# Reshaping a minibinder against NemR

The surface this binder covers on NemR, an HTH-type transcriptional repressor from Escherichia coli, is a patchwork of helices and loops, with hydrophobic side chains lying among polar and charged ones. All structures and binding outcomes here are computed predictions, not laboratory measurements.

Target sequence: MNKHTEHDTREHLLATGEQLCLQRGFTGMGLSELLKTAEVPKGSFYHYFRSKEAFGVAMLERHYAAYHQRLTELLQSGEGNYRDRILAYYQQTLNQFCQHGTISGCLTVKLSAEVCDLSEDMRSAMDKGARGVIALLSQALENGRENHCLTFCGEPLQQAQVLYALWLGANLQAKISRSFEPLENALAHVKNIIATPAV

Starting binder sequence: GLSPERVQLARLMLGFLRRAIRYIRGNGNNKKFIKDIKDLMDLVREVLRTGSNRLYRRVARAHYVIAERHQRRVFRVEERKRNGEPPSDSDDN

Predicted complex (target, then binder):
Amino acid sequence: MNKHTEHDTREHLLATGEQLCLQRGFTGMGLSELLKTAEVPKGSFYHYFRSKEAFGVAMLERHYAAYHQRLTELLQSGEGNYRDRILAYYQQTLNQFCQHGTISGCLTVKLSAEVCDLSEDMRSAMDKGARGVIALLSQALENGRENHCLTFCGEPLQQAQVLYALWLGANLQAKISRSFEPLENALAHVKNIIATPAV
Amino acid sequence: GLSPERVQLARLMLGFLRRAIRYIRGNGNNKKFIKDIKDLMDLVREVLRTGSNRLYRRVARAHYVIAERHQRRVFRVEERKRNGEPPSDSDDN
């Protein structure tokens, strides 16, 4: 099997597993169901992953790698100044339809309560992923202040942690209530926290 | 009337929905999903035309309901393949 073909199958398994986890949680995702749904031969799972837990870690790492890349593109190459780009991060949560025509859930919101008690390696992968998001937000806040695009109180890292926590909570509340109000309120609060500099 | 913030969010949503339709047309062309998204886009345009906060709240609900329905439909197709059943016309529409 060449690396291109093996890579494609591995990616398909991870994508299928993510969709199953969004529906069933991690515990509820069975390996037999995963292989059948992905149309991969039974018994070949262990060619790709040492265990279900290792699969879970790889799935989370894949999720956060894609997330970090999209966020980097938004914050470094997005429209407007750094403040506009940070606000756009919150606004993109409203779109449940990703540009690939699939419905992406937030694996962090879906899985964190379940897996933190079940798997240290998955907990660690989620922690590392979240720290990467916070670091990207922190850098955008610092760059925005240095370029006179925005102001805020305190240190960039602490504000980035608050912004990320607020984003997670608002996203969860919006989904539960089927309402944009939690996201609207979070966005309004962020606009007060990272204000436009006085002229 | 709609706040400037709600106007901005409604316009952003139209952009995302247009891109989603373009992608779906190139990848399987699921006509029912496309229709649901088009109906949602029409509702968003009505919100922008009228400034109705009531219609805006309907958009929010419809947005999540359509997303949940599509996810459940994808799951049913994968379950039928697992059980040996062939896909049906309802899975594509």

The 93-residue minibinder approaches mainly through helices 1 and 3, covering target stretches L94 to I103 and A174 to E184 and reaching toward target R24 and E33. Every mutation is in the binder. Each mutant is made from, and compared with, the current lead, meaning the best design so far.

## Mutant 1

True or false: H70F with Q71K would cost the binder some predicted binding.

Result: False; it gains predicted binding and becomes the current lead. In helix 3, F70 gives up the histidine's contact with target I103, while position 71 stays peripheral. Helix 1 gains contacts with target C98, Q99 and G101, so the benefit may be indirect, and neither mutation can be credited alone.

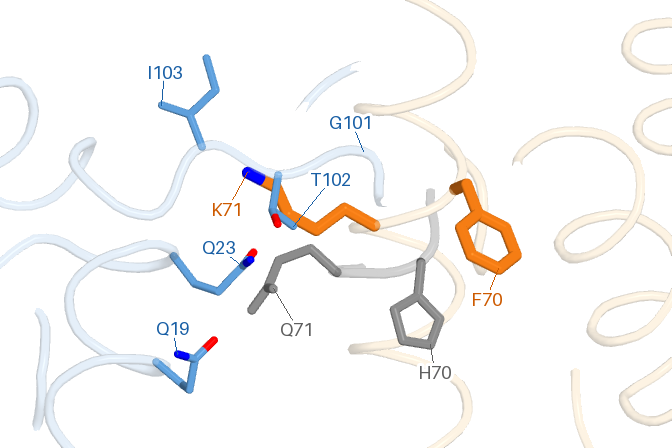
H70F and Q71K near target Q23, T102 and I103, with old side chains gray, new ones orange and target residues blue. In every panel, a dashed line is a polar contact in that particular model; the text follows the consensus of the predictions, so the two can differ.

## Mutant 2

If H63V and Y64I were made, would you expect a stronger or weaker binder?

Result: Weaker, as modelled. In helix 3, H63 touches target F97 and hydrogen-bonds to the target C98 backbone; valine does neither. I64 reaches target I103 but leaves F97 and A174. Short, branched side chains may span this region poorly.

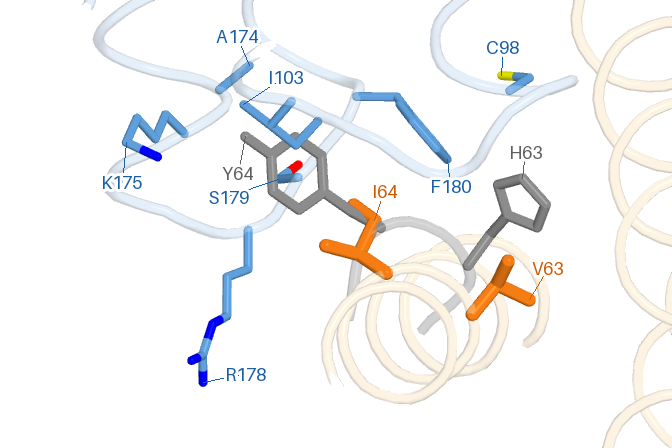
H63V and Y64I beside target C98, I103, A174 and F180.

## Mutant 3

Do L9V, M13V and F75V leave predicted affinity intact?

Result: Yes, it is about the same, and the lead stays. Both helix 1 valines meet target C98 and F180, while V75 in helix 3 keeps target Q23 but loses L20. Smaller hydrophobic residues seem adequate here, perhaps helped by a new backbone hydrogen bond between binder A60 and target F180.

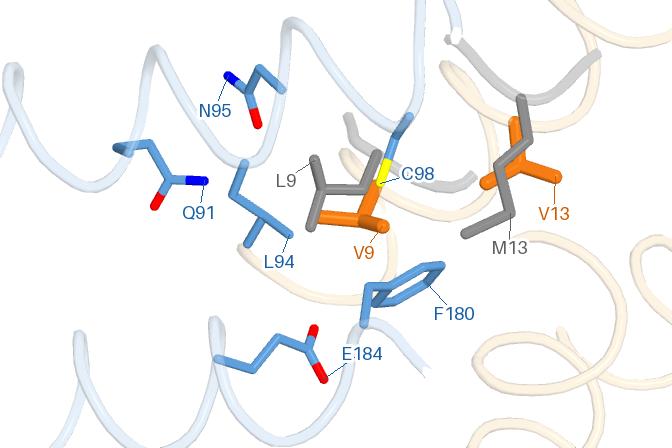
L9V and M13V facing target L94, N95, C98 and F180.

## Mutant 4

So if I introduce Y56K, R61L and N83Q, does predicted binding go down?

Result: Yes, it drops sharply. In the lead, Y56 lies against target E184 and hydrogen-bonds to it, whereas R61 and N83, also in helix 3, only graze the target. The mutant cannot be placed reliably, so the cause is unresolved.

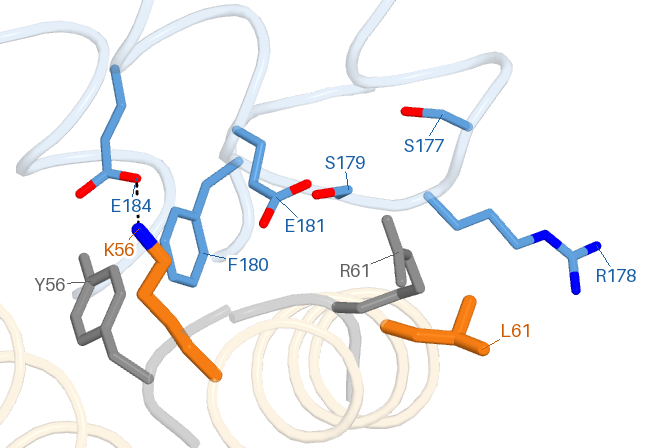
Y56K and R61L near target S177, R178, S179 and E184.

## Mutant 5

True or false: M13I with H63R would reduce modelled binding.

Result: True, binding is predicted to fall. I13 retains target C98 and F180, and R63 hydrogen-bonds to the backbone of target F97 and C98. These local contacts do not explain the decline, though elsewhere the salt bridge from binder E5 to target K191 disappears.

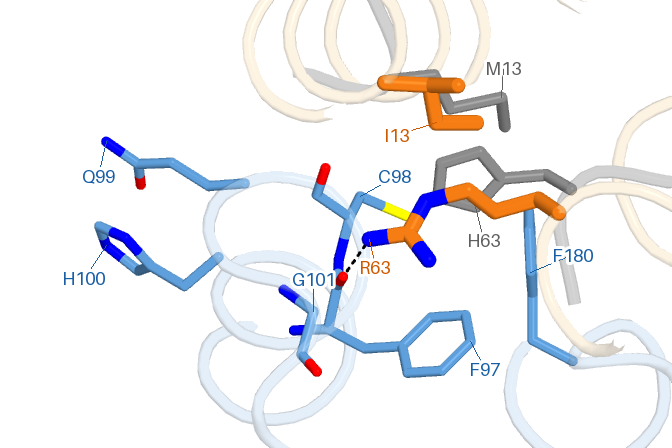
M13I and H63R alongside target F97, C98 and F180.

## Mutant 6

With L12T, Y64Q and E79T, would you predict a stronger or weaker binder?

Result: Much weaker in the prediction, with no dependable bound arrangement. In the lead, L12 rests on target N95, C98 and Q99, and Y64 spans target F97, A174 and R178 to F180. Losing that hydrophobic surface plausibly outweighs any relief of repulsion between binder E79 and target E33.

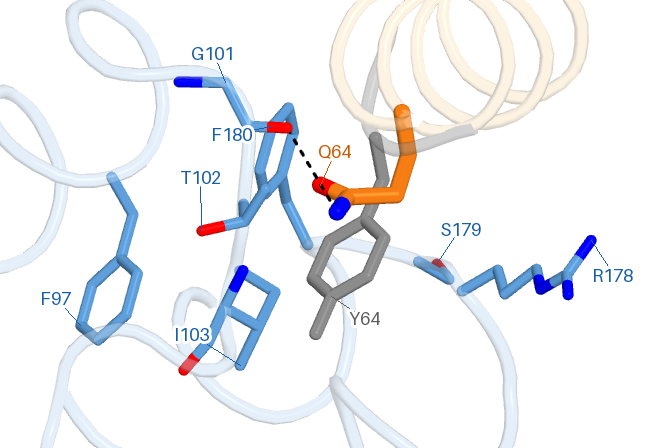
Y64Q among target F97, I103, R178 and F180.

## Mutant 7

Do R19T, R61N and F75Y preserve the computed affinity?

Result: No, computed affinity drops. Y75 adds hydrogen bonds to target R24 and E33, and position 61 remains marginal. In helix 1, however, T19 loses the arginine's hydrogen bond to the target Q99 backbone. Threonine is probably too short to reach, which may contribute to the decline.

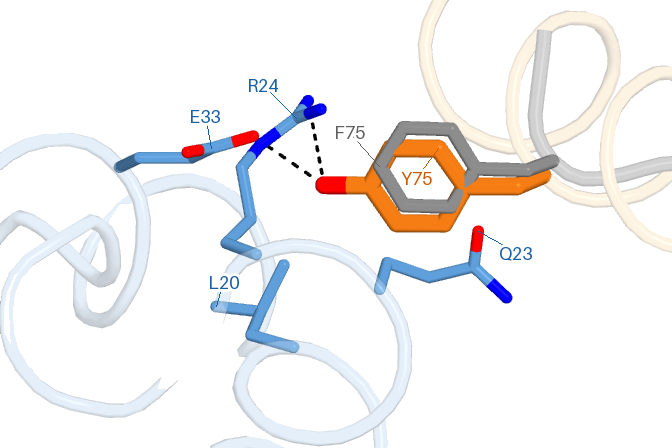
F75Y with target L20, Q23, R24 and E33.

## Mutant 8

So if I introduce A60F and A67L, does modelled binding fall?

Result: Yes, it falls. Both helix 3 residues extend their reach, F60 to target C98 and E184 and L67 to target F180. Meanwhile binder M13 loses target C98 and F180, suggesting that the added bulk crowds helix 1 away.

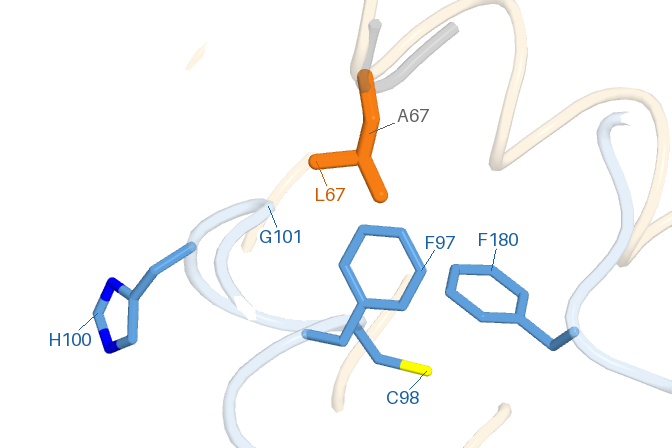
A67L next to target F97, G101 and F180.

## Mutant 9

True or false: Q8Y with R82H would cost some predicted binding.

Result: False; predicted binding is retained, and the lead is unchanged. Position 8 in helix 1 only brushes target N95 with either side chain, while position 82 in helix 3 trades target T37 for E39. Both appear to sit at tolerant edges of the interface.

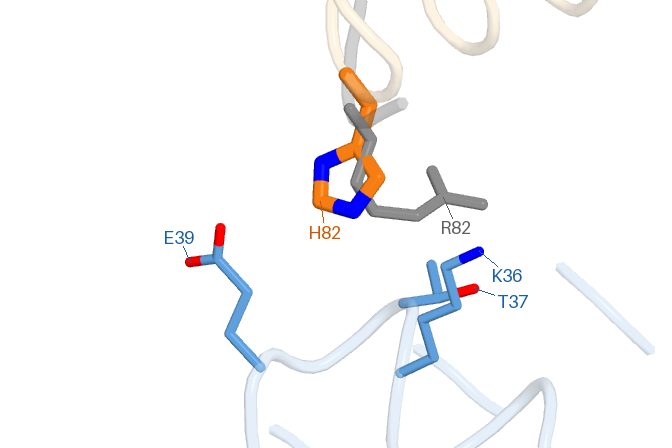
R82H near target K36, T37 and E39.

## Mutant 10

If Y56R, Y64M and V65D were made, would you expect stronger or weaker binding?

Result: Weaker, by prediction. R56 forms a salt bridge with target E184, but M64 loses target A174 and F180 while gaining I103. D65 hardly engages target R178 despite their opposite charges. Flexible methionine may be a poor substitute for the ring, though its effect is not isolated.

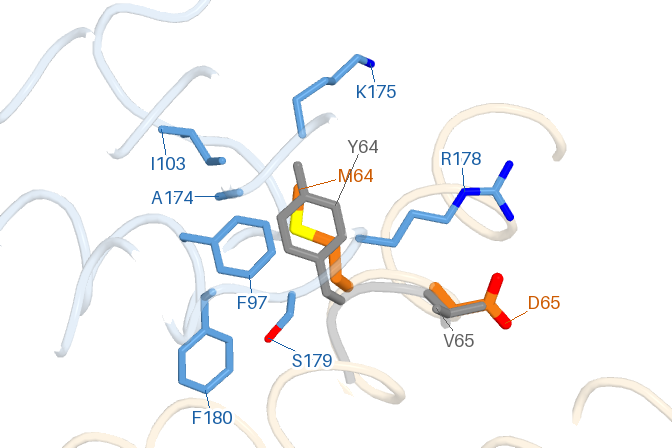
Y64M and V65D beside target F97, I103, R178 and F180.

## Mutant 11

Do Y56I and R82T leave modelled affinity intact?

Result: No, it drops steeply, and no trustworthy complex emerges. Isoleucine cannot replace the hydrogen bond from Y56 to target E184, and threonine may not reach target T37 as R82 does. Either could matter.

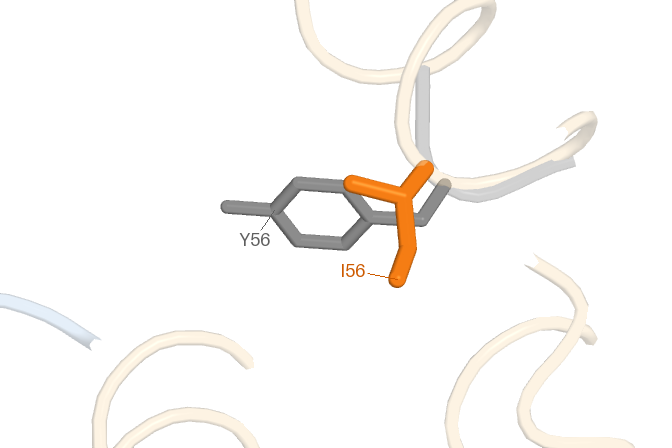
Y56I, with the old binder laid onto the new pose and no target residue close enough to draw.

## Mutant 12

So if I introduce F16Y and K71Q, does predicted binding go down?

Result: No, it goes up, making this the current lead. Y16 in helix 1 covers target Q99, H100 and G101 just as phenylalanine does, and the restored Q71 stays peripheral. Binder E68 regains a salt bridge with target R178 that mutant 1 lacks. Removing a positive charge near this basic patch may help, but the mutations are not tested separately.

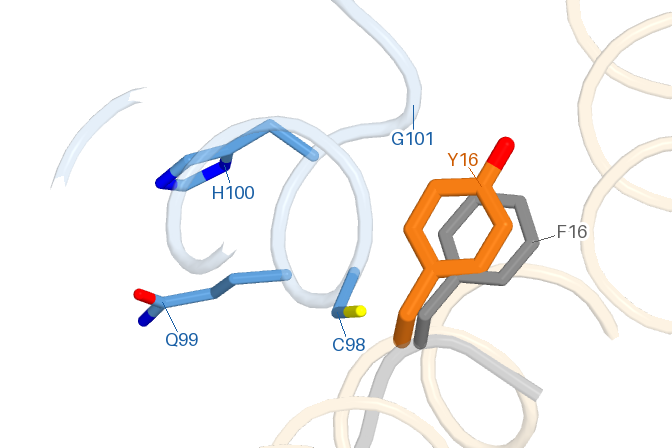
F16Y against target Q99, H100 and G101.

## Mutant 13

True or false: M13W with A60W would sacrifice some computed binding.

Result: True, computed binding is lost. W60 adds contact with target E181 and a hydrogen bond to E184, but binder positions 13 and 56 both lose target F180. Paired tryptophans may be too bulky for the space around that ring.

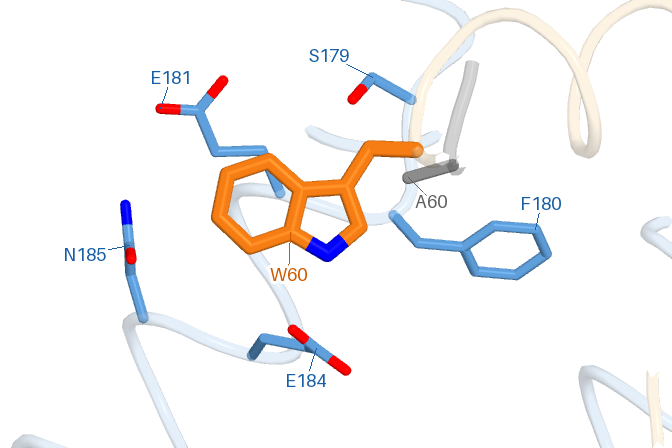
A60W beside target F180, E181 and E184.

## Mutant 14

Given R57K and A60F, would you predict a stronger or weaker binder?

Result: Weaker, as computed. K57 keeps the salt bridge to target E181, while F60 spreads onto target L94, F97, C98 and E184. Binder M13, Y56 and H63 all lose target F180, again suggesting that an aromatic ring at 60 displaces its neighbours.

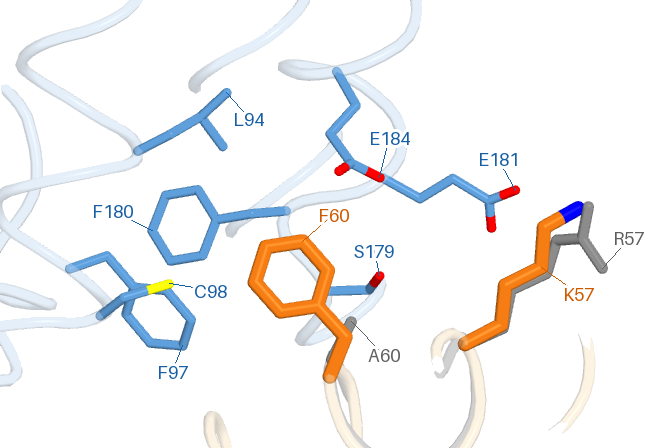
R57K and A60F with target L94, F97, F180 and E181.

## Mutant 15

Does predicted affinity survive Y64N and N83E intact?

Result: No, it falls heavily, and the binder's placement becomes uncertain. N83 merely skims target K36, whereas Y64 lies across target F97, A174, K175 and R178 to F180. Swapping that broad ring for a small amide is the likelier cause.

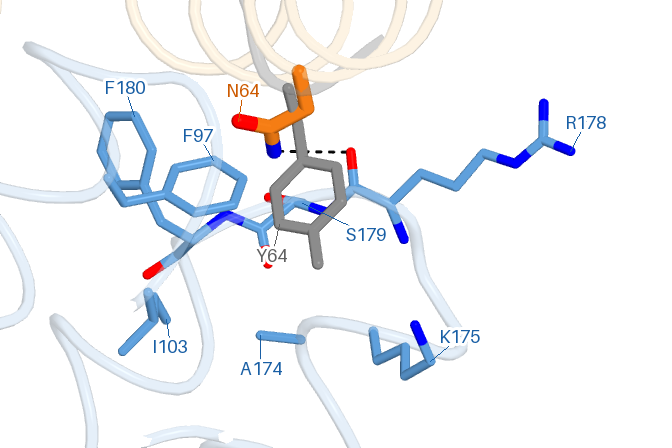
Y64N among target F97, A174, K175, R178 and F180.

## Mutant 16

So if I introduce L12Y, R19H and Y64I, does computed binding decline?

Result: Yes, by a large margin. Y12 loses target C98, H19 loses the hydrogen bond to the target Q99 backbone, and I64 exchanges target F97, A174 and K175 for I103. Loosening helices 1 and 3 together may explain the size of the drop.

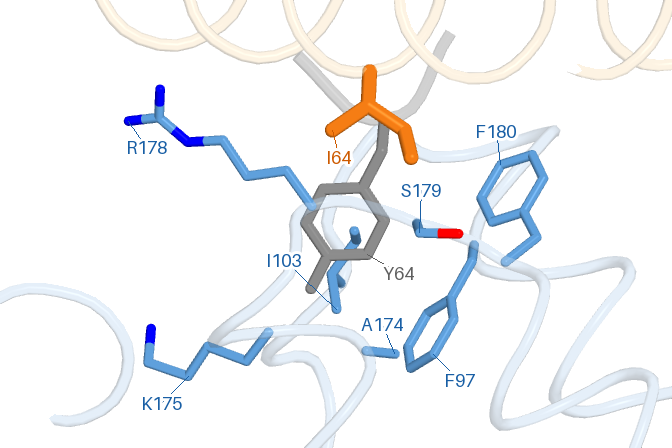
Y64I near target F97, I103, A174 and F180.

## Mutant 17

True or false: L9Y, Y16F and Q71R would cost some modelled binding.

Result: True, though the predicted loss is slight. Y9 hydrogen-bonds to target Q91, R71 does so to the target G101 backbone, and F16 keeps the same partners. Lost salt bridges, from binder R57 and E68 to target E181 and R178 respectively, may offset those additions.

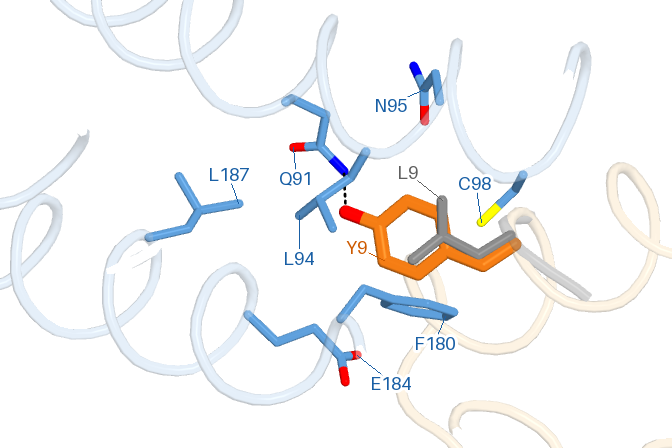
L9Y facing target Q91, L94, N95 and C98.

## Mutant 18

If Y56R, A60L and F75W were made, would you expect a stronger or weaker binder?

Result: Stronger in the prediction, and it becomes the current lead. R56 replaces the tyrosine's hydrogen bond to target E184 with a salt bridge. L60 settles against target F180, E181 and E184, its backbone hydrogen-bonding to that of F180, while W75 extends from target L20 to Q23 and T37. Leucine may fill space that rigid aromatic rings overfill, although the credit belongs to the combination.

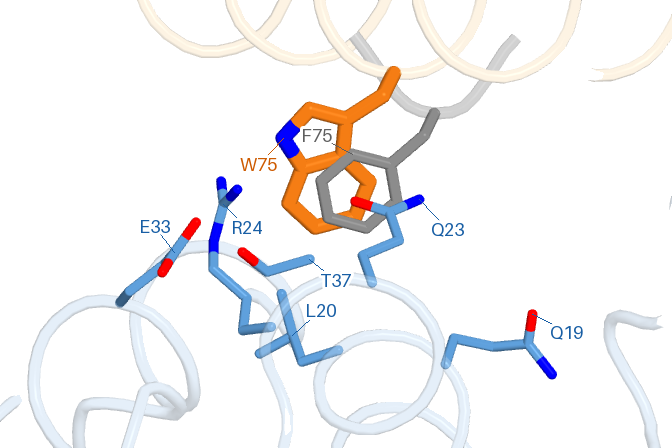
F75W with target L20, Q23 and T37.

## Mutant 19

Do L12M, H63F and W75F leave predicted affinity intact?

Result: No, it drops greatly. M12 keeps target N95 and Q99, but F63 cannot make the histidine's hydrogen bond to the target C98 backbone, and F75 retains only target L20. Earlier leads carry F75, so suspicion falls on position 63, without proof.

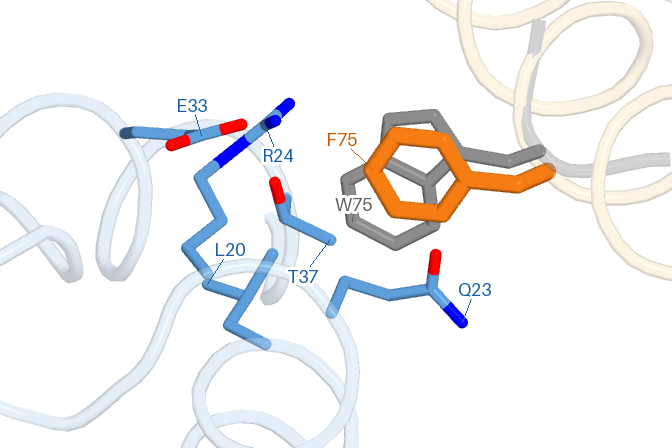
W75F with target L20, Q23 and T37.

## What the predictions favor

The best design is mutant 18, predicted to bind far better than the start, with a confidently modelled interface. It carries F16Y, Y56R, A60L, H70F and F75W.

Final binder sequence: GLSPERVQLARLMLGYLRRAIRYIRGNGNNKKFIKDIKDLMDLVREVLRTGSNRLRRRVLRAHYVIAERFQRRVWRVEERKRNGEPPSDSDDN

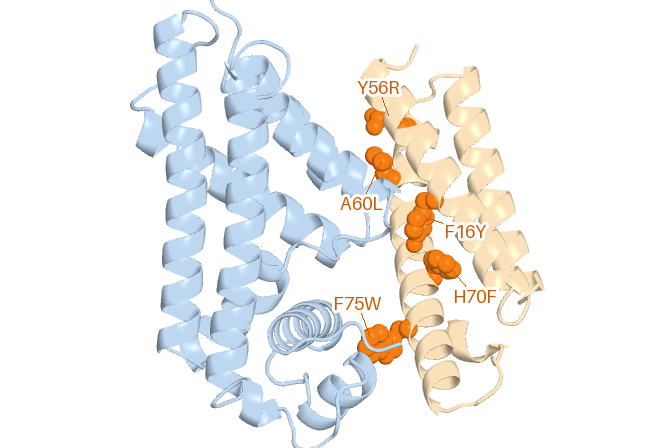
The final complex, with the target pale blue, the binder pale orange and side chains that differ from the start as orange spheres.

At the centre of the interface, the predictions favor binder Y64, whose ring covers target A174 and R178 to F180, and binder H63, which hydrogen-bonds to the target C98 backbone. Every mutant replacing either fares worse, although each also carries other mutations.

Elsewhere on helix 3, the favored combination puts arginine at 56 opposite target E184, leucine at 60 against target F180, and tryptophan at 75 over target L20, Q23 and T37, with binder E68 pairing with target R178. Helix 1 is best served by moderately sized hydrophobic residues at 9, 12 and 13, tyrosine at 16 along target Q99 to G101, and arginine at 19 reaching the target backbone.

The predictions argue against aromatic bulk at binder position 60, shorter side chains at 19 and, more tentatively, lysine or isoleucine at 56. A new contact is best judged alongside whatever the rest of the binder gives up to make it.